Target, a bacterial corrinoid adenosyltransferase: MNKSQTCLSGKKLSKSEEIFEALGDLDELNACLGLARSFASKNLSQSILRQQDNLIEIGGFLSGMKKGNFLKEKTFDLEKEIKNLTQEKVKGFSRPGVNQVSAALHLARAVCRRLERRLVRLKKKPLKPLIVFFNSFSLYLFWLAKKEEKI

Starting design, a 70-residue minibinder: NIDPDEVDDLLVELAMNGGMDDPELAVIIGQLADFLSRIDDDDDDEMKPEDEKEFKELVKKLEDWMKKNQ

Computed backbone of the complex, before any changes:
């Protein structure tokens, strides 16, 4: 049995416990996206739904049920989406949380960044493509929120 | 001294328990969530004085909302 432990204030976590915590963060991120969808337009809802499907696949990777070879393609798709979003010249001052969609997207971004930090702390090379994905996903959520704050 | 990670957890809890139905709270959640993401972009372990002031102001908005809606 080779569970390594993470030392926290008064408690130690094995690496398998840290993976479960990452899965918990992932579930939370997916829930925040679901909340954003409940307020979103049809087109935005479909875009978010596709990302929720990606997060389910990522859950399978994190739990050891599938390989991570899909991550490079999903990251490339995401980078393409970000490029399209940044080309839609956003003007004027942006107000985070001006509407419920924006608020939910900023909250999802905060959770996404927390998940990314946890994955980085695990220091496992097989997680590197996933860390790259979530770094891009955080940026995607930012630009989605910016777009929604202009309407 | 409030830990930003503890605020993150509170925001998720509020949002998932109907908090987004209140437009005023939604703004506060969005502003705090954006703030937390912005300070995470900095590599410093210590929060800058202007960021500490902003954080306190945003947390006070949340506390005032909670007090008004108890």
């Amino acid at each position: 049995m080779n569970k390594s432990q993470t030392c926290l204030s008064g408690k130690k976590l094995s690496k398998s416990e840290e993976i479960f915590e990452a899965l918990g963060d992932l579930d939370e991120l997916n829930a925040c996206l679901g909340l954003a969808r409940s307020f979103a337009s049809k087109n935005l809802s479909q875009s978010i739904l596709r990302q929720q499907d990606n997060l389910i696949e990522i859950g399978g990777f994190l739990s050891g049920m599938k390989k991570g070879n899909f991550l490079k393609e999903k990251t490339f798709d995401l980078e393409k989406e970000i490029k399209n979003l940044t080309q839609e010249k956003v003007k004027g001052f942006s107000r985070p949380g001006v509407n419920q969609v924006s608020a939910a997207l900023h909250l999802a971004r905060a959770v996404c960044r927390r998940l990314e930090r946890r994955l980085v702390r695990l220091k496992k090379k097989p997680l590197k493509p996933l860390i790259v994905f979530f770094n891009s996903f955080s940026l995607y959520l930012f630009w989605l929120a910016k777009k929604e704050e202009k309407i | 001294n409030i830990d930003p990670d503890e605020v993150d957890d509170l925001l998720v809890e509020l949002a998932m328990n109907g908090g987004m139905d209140d437009p005023e709270l939604a703004v506060i959640i969005g502003q705090l969530a954006d703030f937390l993401s912005r300070i995470d972009d900095d590599d410093d372990d210590e929060m800058k004085p202007e960021d500490e002031k902003e954080f306190k102001e945003l947390v006070k908005k949340l506390e005032d909302w909670m007090k008004k809606n108890q």

The site on the target combines a nonpolar patch (A31, C32, L35, F39, A103, A104, L107) with a cluster of arginines (R109, R113, R114, R117). The binder covers the patch with V12 and M16 from helix 1, M20 from the following loop, and I29 and A33 from helix 2. Its aspartates D5, D8, D9, D40 and D41 form salt bridges to the arginine cluster. All structures and binding outcomes here come from a model, and none has been measured.

A26Y underperforms the starting design in silico by a wide margin. In helix 2 of the binder, A26 only grazes target G97, Q100 and A103, and the mutant cannot be placed reliably on the target. A tyrosine ring probably needs more room than this position offers.

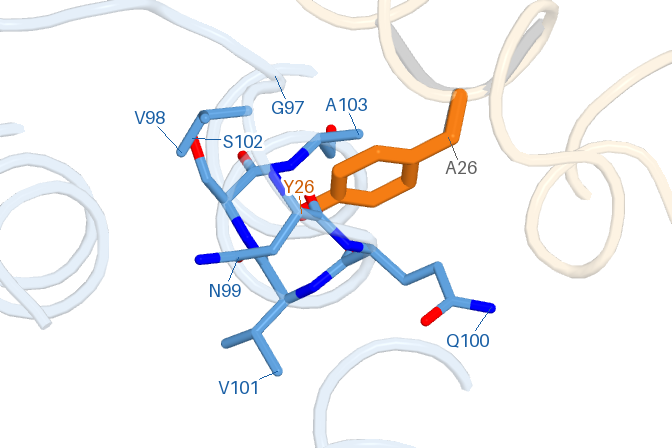
A26Y overlaid on the earlier pose near target G97, Q100 and A103, with the old side chain in gray, the new one in orange and target residues in blue. Throughout, dashed lines are the polar contacts of just the one model drawn; the discussion ignores those that don't recur across predictions.

S37E is predicted to destabilize the complex severely. Binder S37, in helix 2, rests against target R109, so glutamate might seem a natural partner, yet no dependable binding mode emerges. The longer side chain may crowd the interface before it can benefit from its charge.

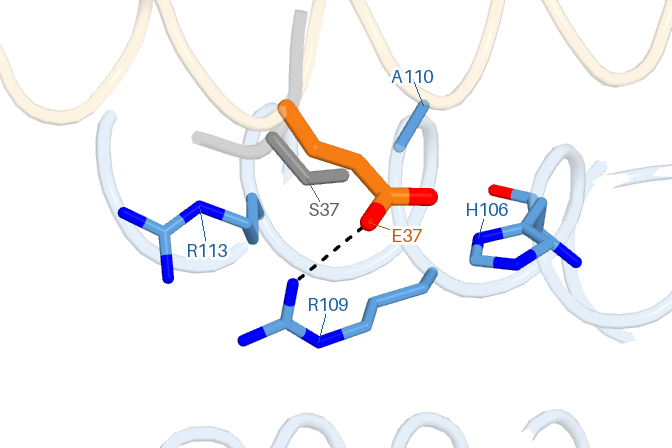
S37E beside target H106, R109, A110 and R113.

The mutant combining L11Q, V27F, D34N and D41N greatly underperforms in silico. Binder L11 and V27 had only marginal contacts, D34 lay against target P96 and H106, and D41 paired with target R113. Added polarity, added bulk or lost charge could each contribute, but the mutant's placement is too uncertain to say.

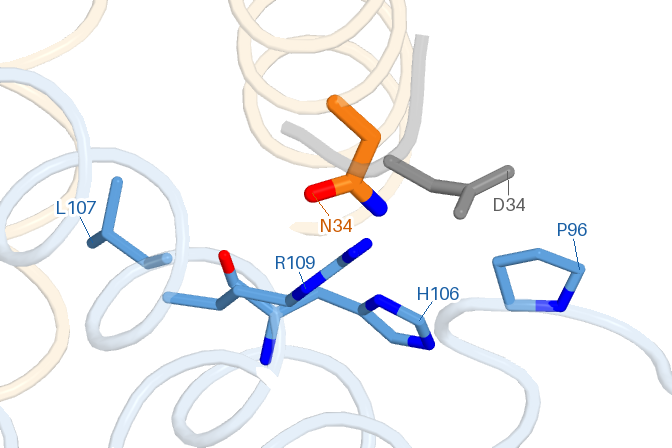
D34N overlaid on the earlier pose near target P96, H106, L107 and R109.

On its own, D34N is predicted to destabilize the complex. Asparagine keeps the aspartate's contacts with target P96 and H106, and binder M20 gains side-chain contact with target Q100. These contacts do not explain the decline.

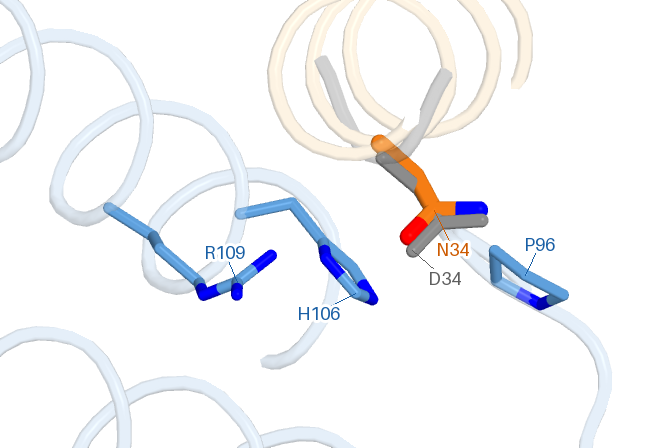
D34N beside target P96, H106 and R109.

Together, D9Q, M16K, D34W and D40W underperform the starting design in silico. Binder Q9 loses the salt bridge to target R114, and K16 gives up methionine's hold on target A31, C32 and L35, a surface poorly suited to a charge. W34 additionally reaches target F142, while W40 lies against target A110 and R117 but cannot keep the salt bridges to R113 and R117. The new aromatic contacts apparently fail to offset the combined losses.

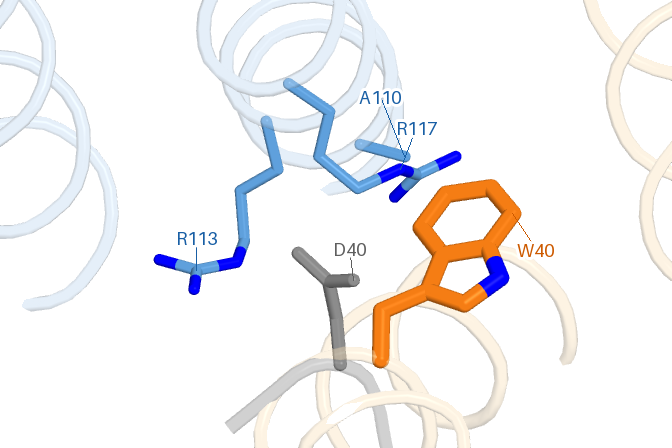
D40W beside target A110, R113 and R117.

G30D is predicted to be strongly destabilizing and leaves no well-defined complex. Binder G30 in helix 2 lightly brushes target P96, G97, A103 and H106. Lacking a side chain probably lets the helix approach closely, whereas aspartate would push both bulk and charge into the gap.

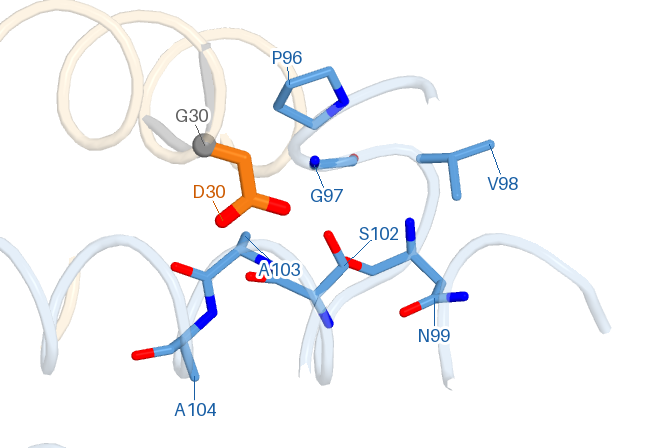
G30D overlaid on the earlier pose near target P96, G97 and A103.

With L11G, V27A, I29V and D34M, the binder again underperforms heavily in silico, and its position on the target is unresolved. The first three changes shrink nonpolar side chains, including I29, which lay against target L107, and the last replaces the aspartate beside target H106. Looser packing and a helix weakened by glycine are plausible causes, although neither is isolated.

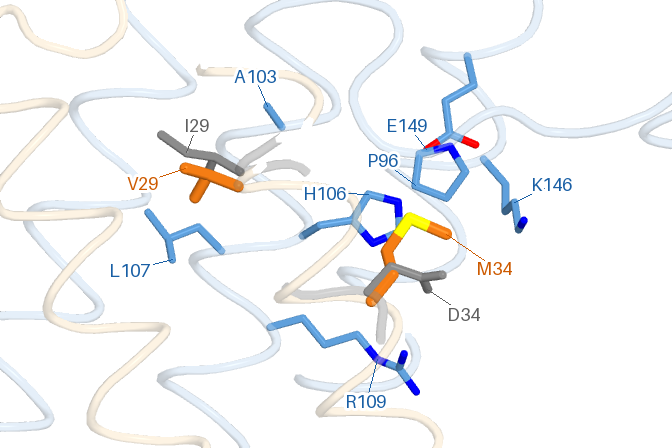
D34M and I29V overlaid on the earlier pose near target P96, H106 and L107.

M20L is predicted to stabilize the complex. Leucine keeps this loop position's contacts with target L35, F39, A103 and A104 and its backbone hydrogen bond to Q100, against which it now also rests. Binder D21, D34 and S37 gain polar interactions with target Q100, R109 and the A110 backbone, respectively, while binder I29 loses target L107 and D40 loses target R113. The branched, less flexible side chain may seat the loop better. This mutant becomes the best design so far and the basis for further changes.

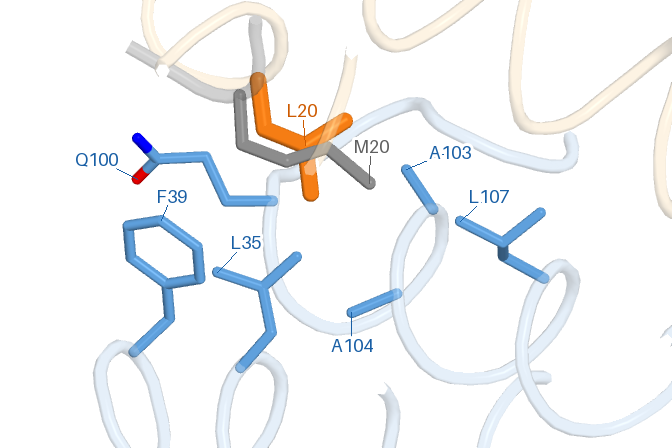
M20L among target L35, F39, Q100, A103 and A104.

Adding L11M, L20R, A26G and L36F is predicted to destabilize the complex sharply, leaving no credible arrangement of the two proteins. Binder L11, A26 and L36 made only faint target contacts, whereas L20 occupied the nonpolar patch. Placing an arginine there is the most obvious suspect, but the other changes may share the blame.

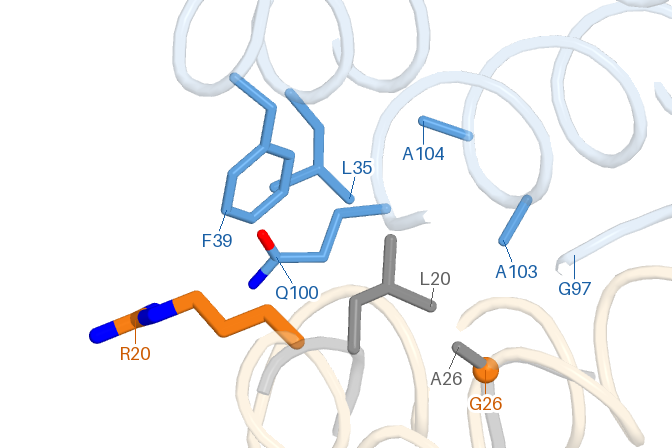
L20R and A26G overlaid on the earlier pose near target L35, F39, G97 and A103.

The combination of D8L, R38E, I39A and D41I outperforms the best design so far in silico. In helix 1, binder L8 trades a salt bridge to target R114 for packing against A110, V111 and R114 itself. Binder D5 now pairs with that arginine, and L11 settles against target L107. Where binder R38 had no lasting contact, E38 forms a salt bridge to target R109, and both E38 and A39 make backbone hydrogen bonds with target R113. Binder I41 stays against target R117 without the former charge pairing. A broader nonpolar contact and a better-matched charge could both help, though no single change can be credited. All four are carried forward.

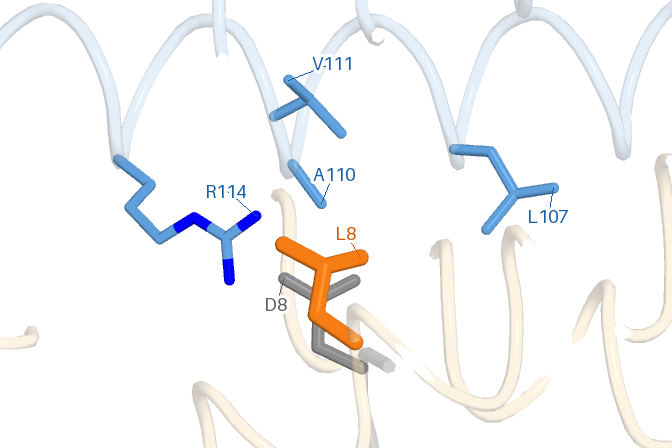
D8L beside target L107, A110, V111 and R114.

Against this new best design, the mutant with A15L, D34E, A39R and I41A underperforms in silico. Binder L15 makes fuller contact with the target around C32, L35 and L107, and A41 still touches target R117. Binder E34 pairs with target K146 but approaches the like-charged E149, and binder R39 likewise sits near target R117. Elsewhere, binder L20 loses target L35, D21 loses its hydrogen bond to target Q100, and D45 loses its salt bridge to target R121. Repulsion and these losses may outweigh the gains.

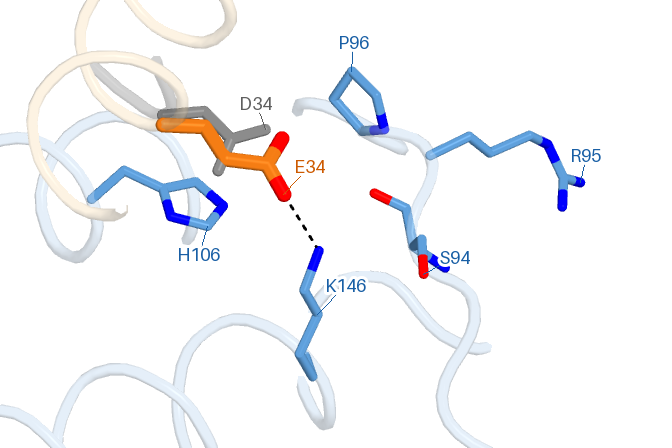
D34E beside target P96, H106 and K146.

D5E, V12L, D43N and D44N together leave predicted stability essentially unchanged and are not retained. Binder E5 keeps a salt bridge to target R118 but now merely rests against R114, and L12 exchanges target C32 for V111. Binder N43 loses a backbone hydrogen bond to target R121, while position 44 has no steady contact either way. Binder M16 loses target L35, but D9 escapes its unfavorable approach to target E28, so the effects may cancel.

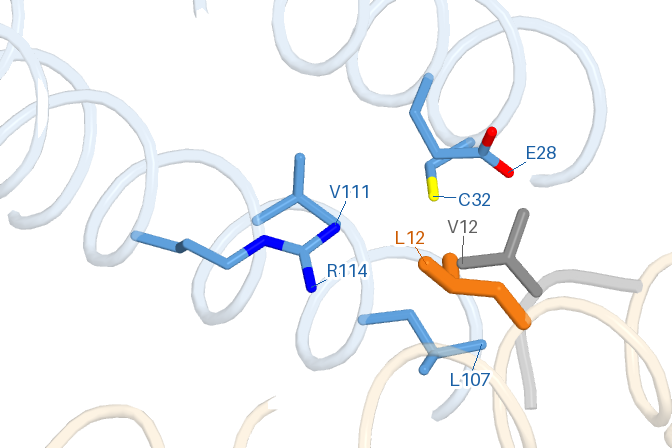
V12L beside target E28, C32, L107 and V111.

The mutant carrying L20M, D21E, D34N and A39I performs on a par with the best design so far in silico and does not replace it. Binder positions 20 and 21 lose their hydrogen bonds to target Q100, and M20 no longer reaches target L35. Meanwhile, binder N34 gains a hydrogen bond to target H106, I39 keeps the backbone bond to target R113, and D40 regains its salt bridge to that arginine. Both M20 and N34 fared worse in earlier comparisons, so their effects seem to depend on the surrounding sequence.

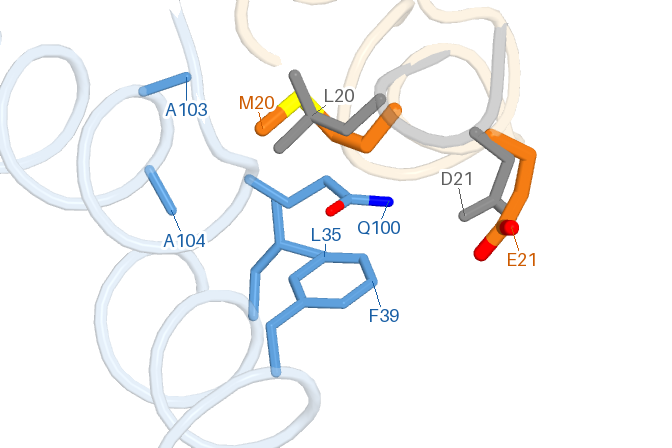
L20M and D21E near target L35, F39, Q100, A103 and A104.

D34F is predicted neither to stabilize nor to destabilize the complex appreciably, and it is not kept. The ring retains contact with target H106 and adds P96. In this design, binder position 34 does not appear to need a negative charge.

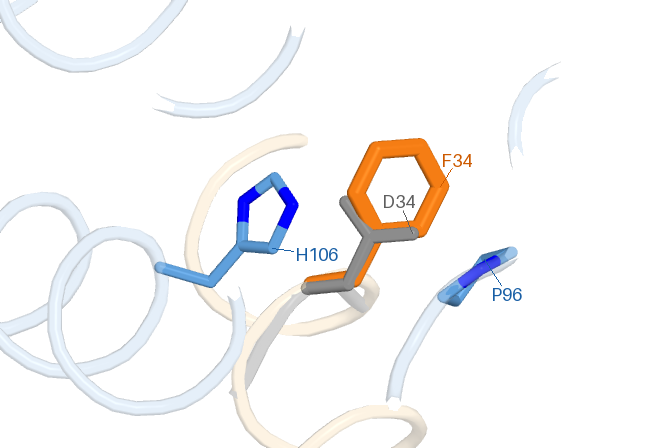
D34F beside target P96 and H106.

A large destabilization is predicted for D5G, L8F, L11R and D45T, with no trustworthy model of the complex. The changes remove binder carboxylates that paired with target R114 and R118 (D5) and with R117 and R121 (D45). They also enlarge the side chain facing target A110 and V111 and put a charge beside target L107. Any of these could be damaging.

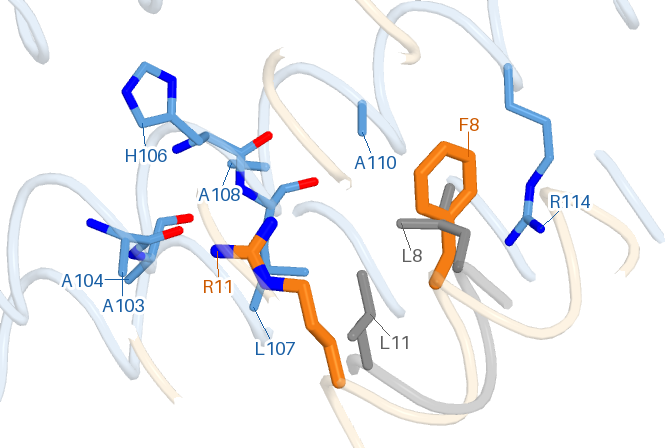
L8F and L11R overlaid on the earlier pose near target L107, A110 and R114.

The mutant with D5S, L20Y, I29F and A39D falls far short in silico and also lacks a reliable placement. Binder D5 can no longer form its salt bridges, and larger rings replace L20 and I29, which lay against the target around F39 and L107. Position 39 had bonded to target R113 through the backbone. Crowding and lost charge pairing are plausible but cannot be separated.

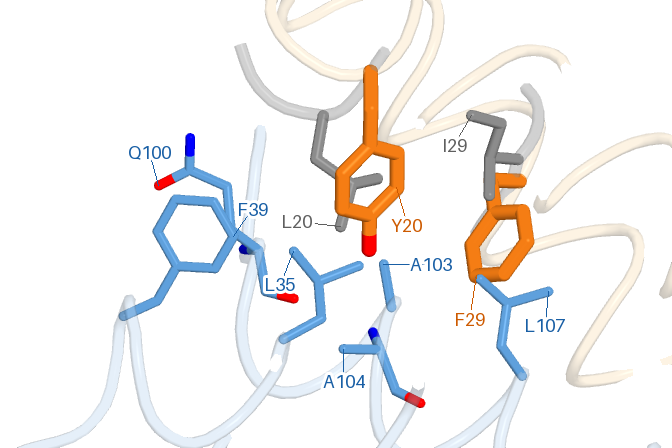
L20Y and I29F overlaid on the earlier pose near target L35, F39, A103 and L107.

The best design overall carries D8L, M20L, R38E, I39A and D41I. It greatly outperforms the starting design in silico, and its interface is modelled with confidence.

Final sequence: NIDPDEVLDLLVELAMNGGLDDPELAVIIGQLADFLSEADIDDDDEMKPEDEKEFKELVKKLEDWMKKNQ

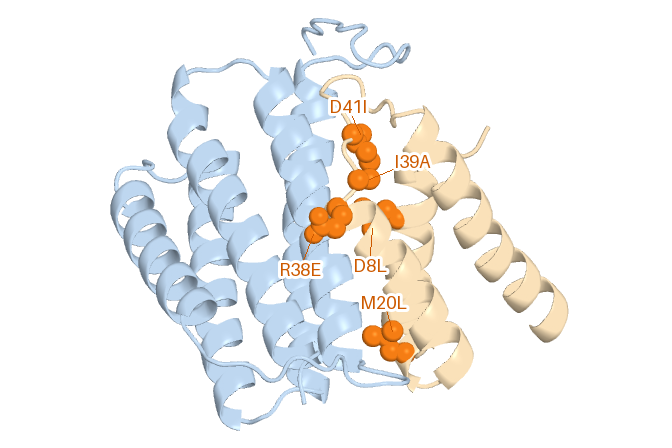
The final complex, with the target in pale blue, the binder in pale orange and side chains that differ from the start as orange spheres.

For this target, the predictions favor a nonpolar binder face flanked by acidic residues. Binder L8, L11, V12, M16, L20, I29 and A33 cover the target from C32, L35 and F39 across to L107 and V111, with leucine at position 20 supported by a single change. Binder D5, D9, E38 and D45 pair with target R109, R114, R117, R118 and R121. Hydrogen bonds from binder positions 20 and 21 to target Q100, and backbone bonds between positions 37 to 39 and target R113, complete the interface, while position 34 tolerates an aromatic ring.

The predictions also favor keeping binder A26, G30 and S37 small, since a larger replacement at each is severely unfavorable on its own. Evidence from combined changes argues more tentatively against positive charges at positions 11, 16, 20 and 39, aromatic rings at 8, 20 and 29, and removing the acids at 5 and 45.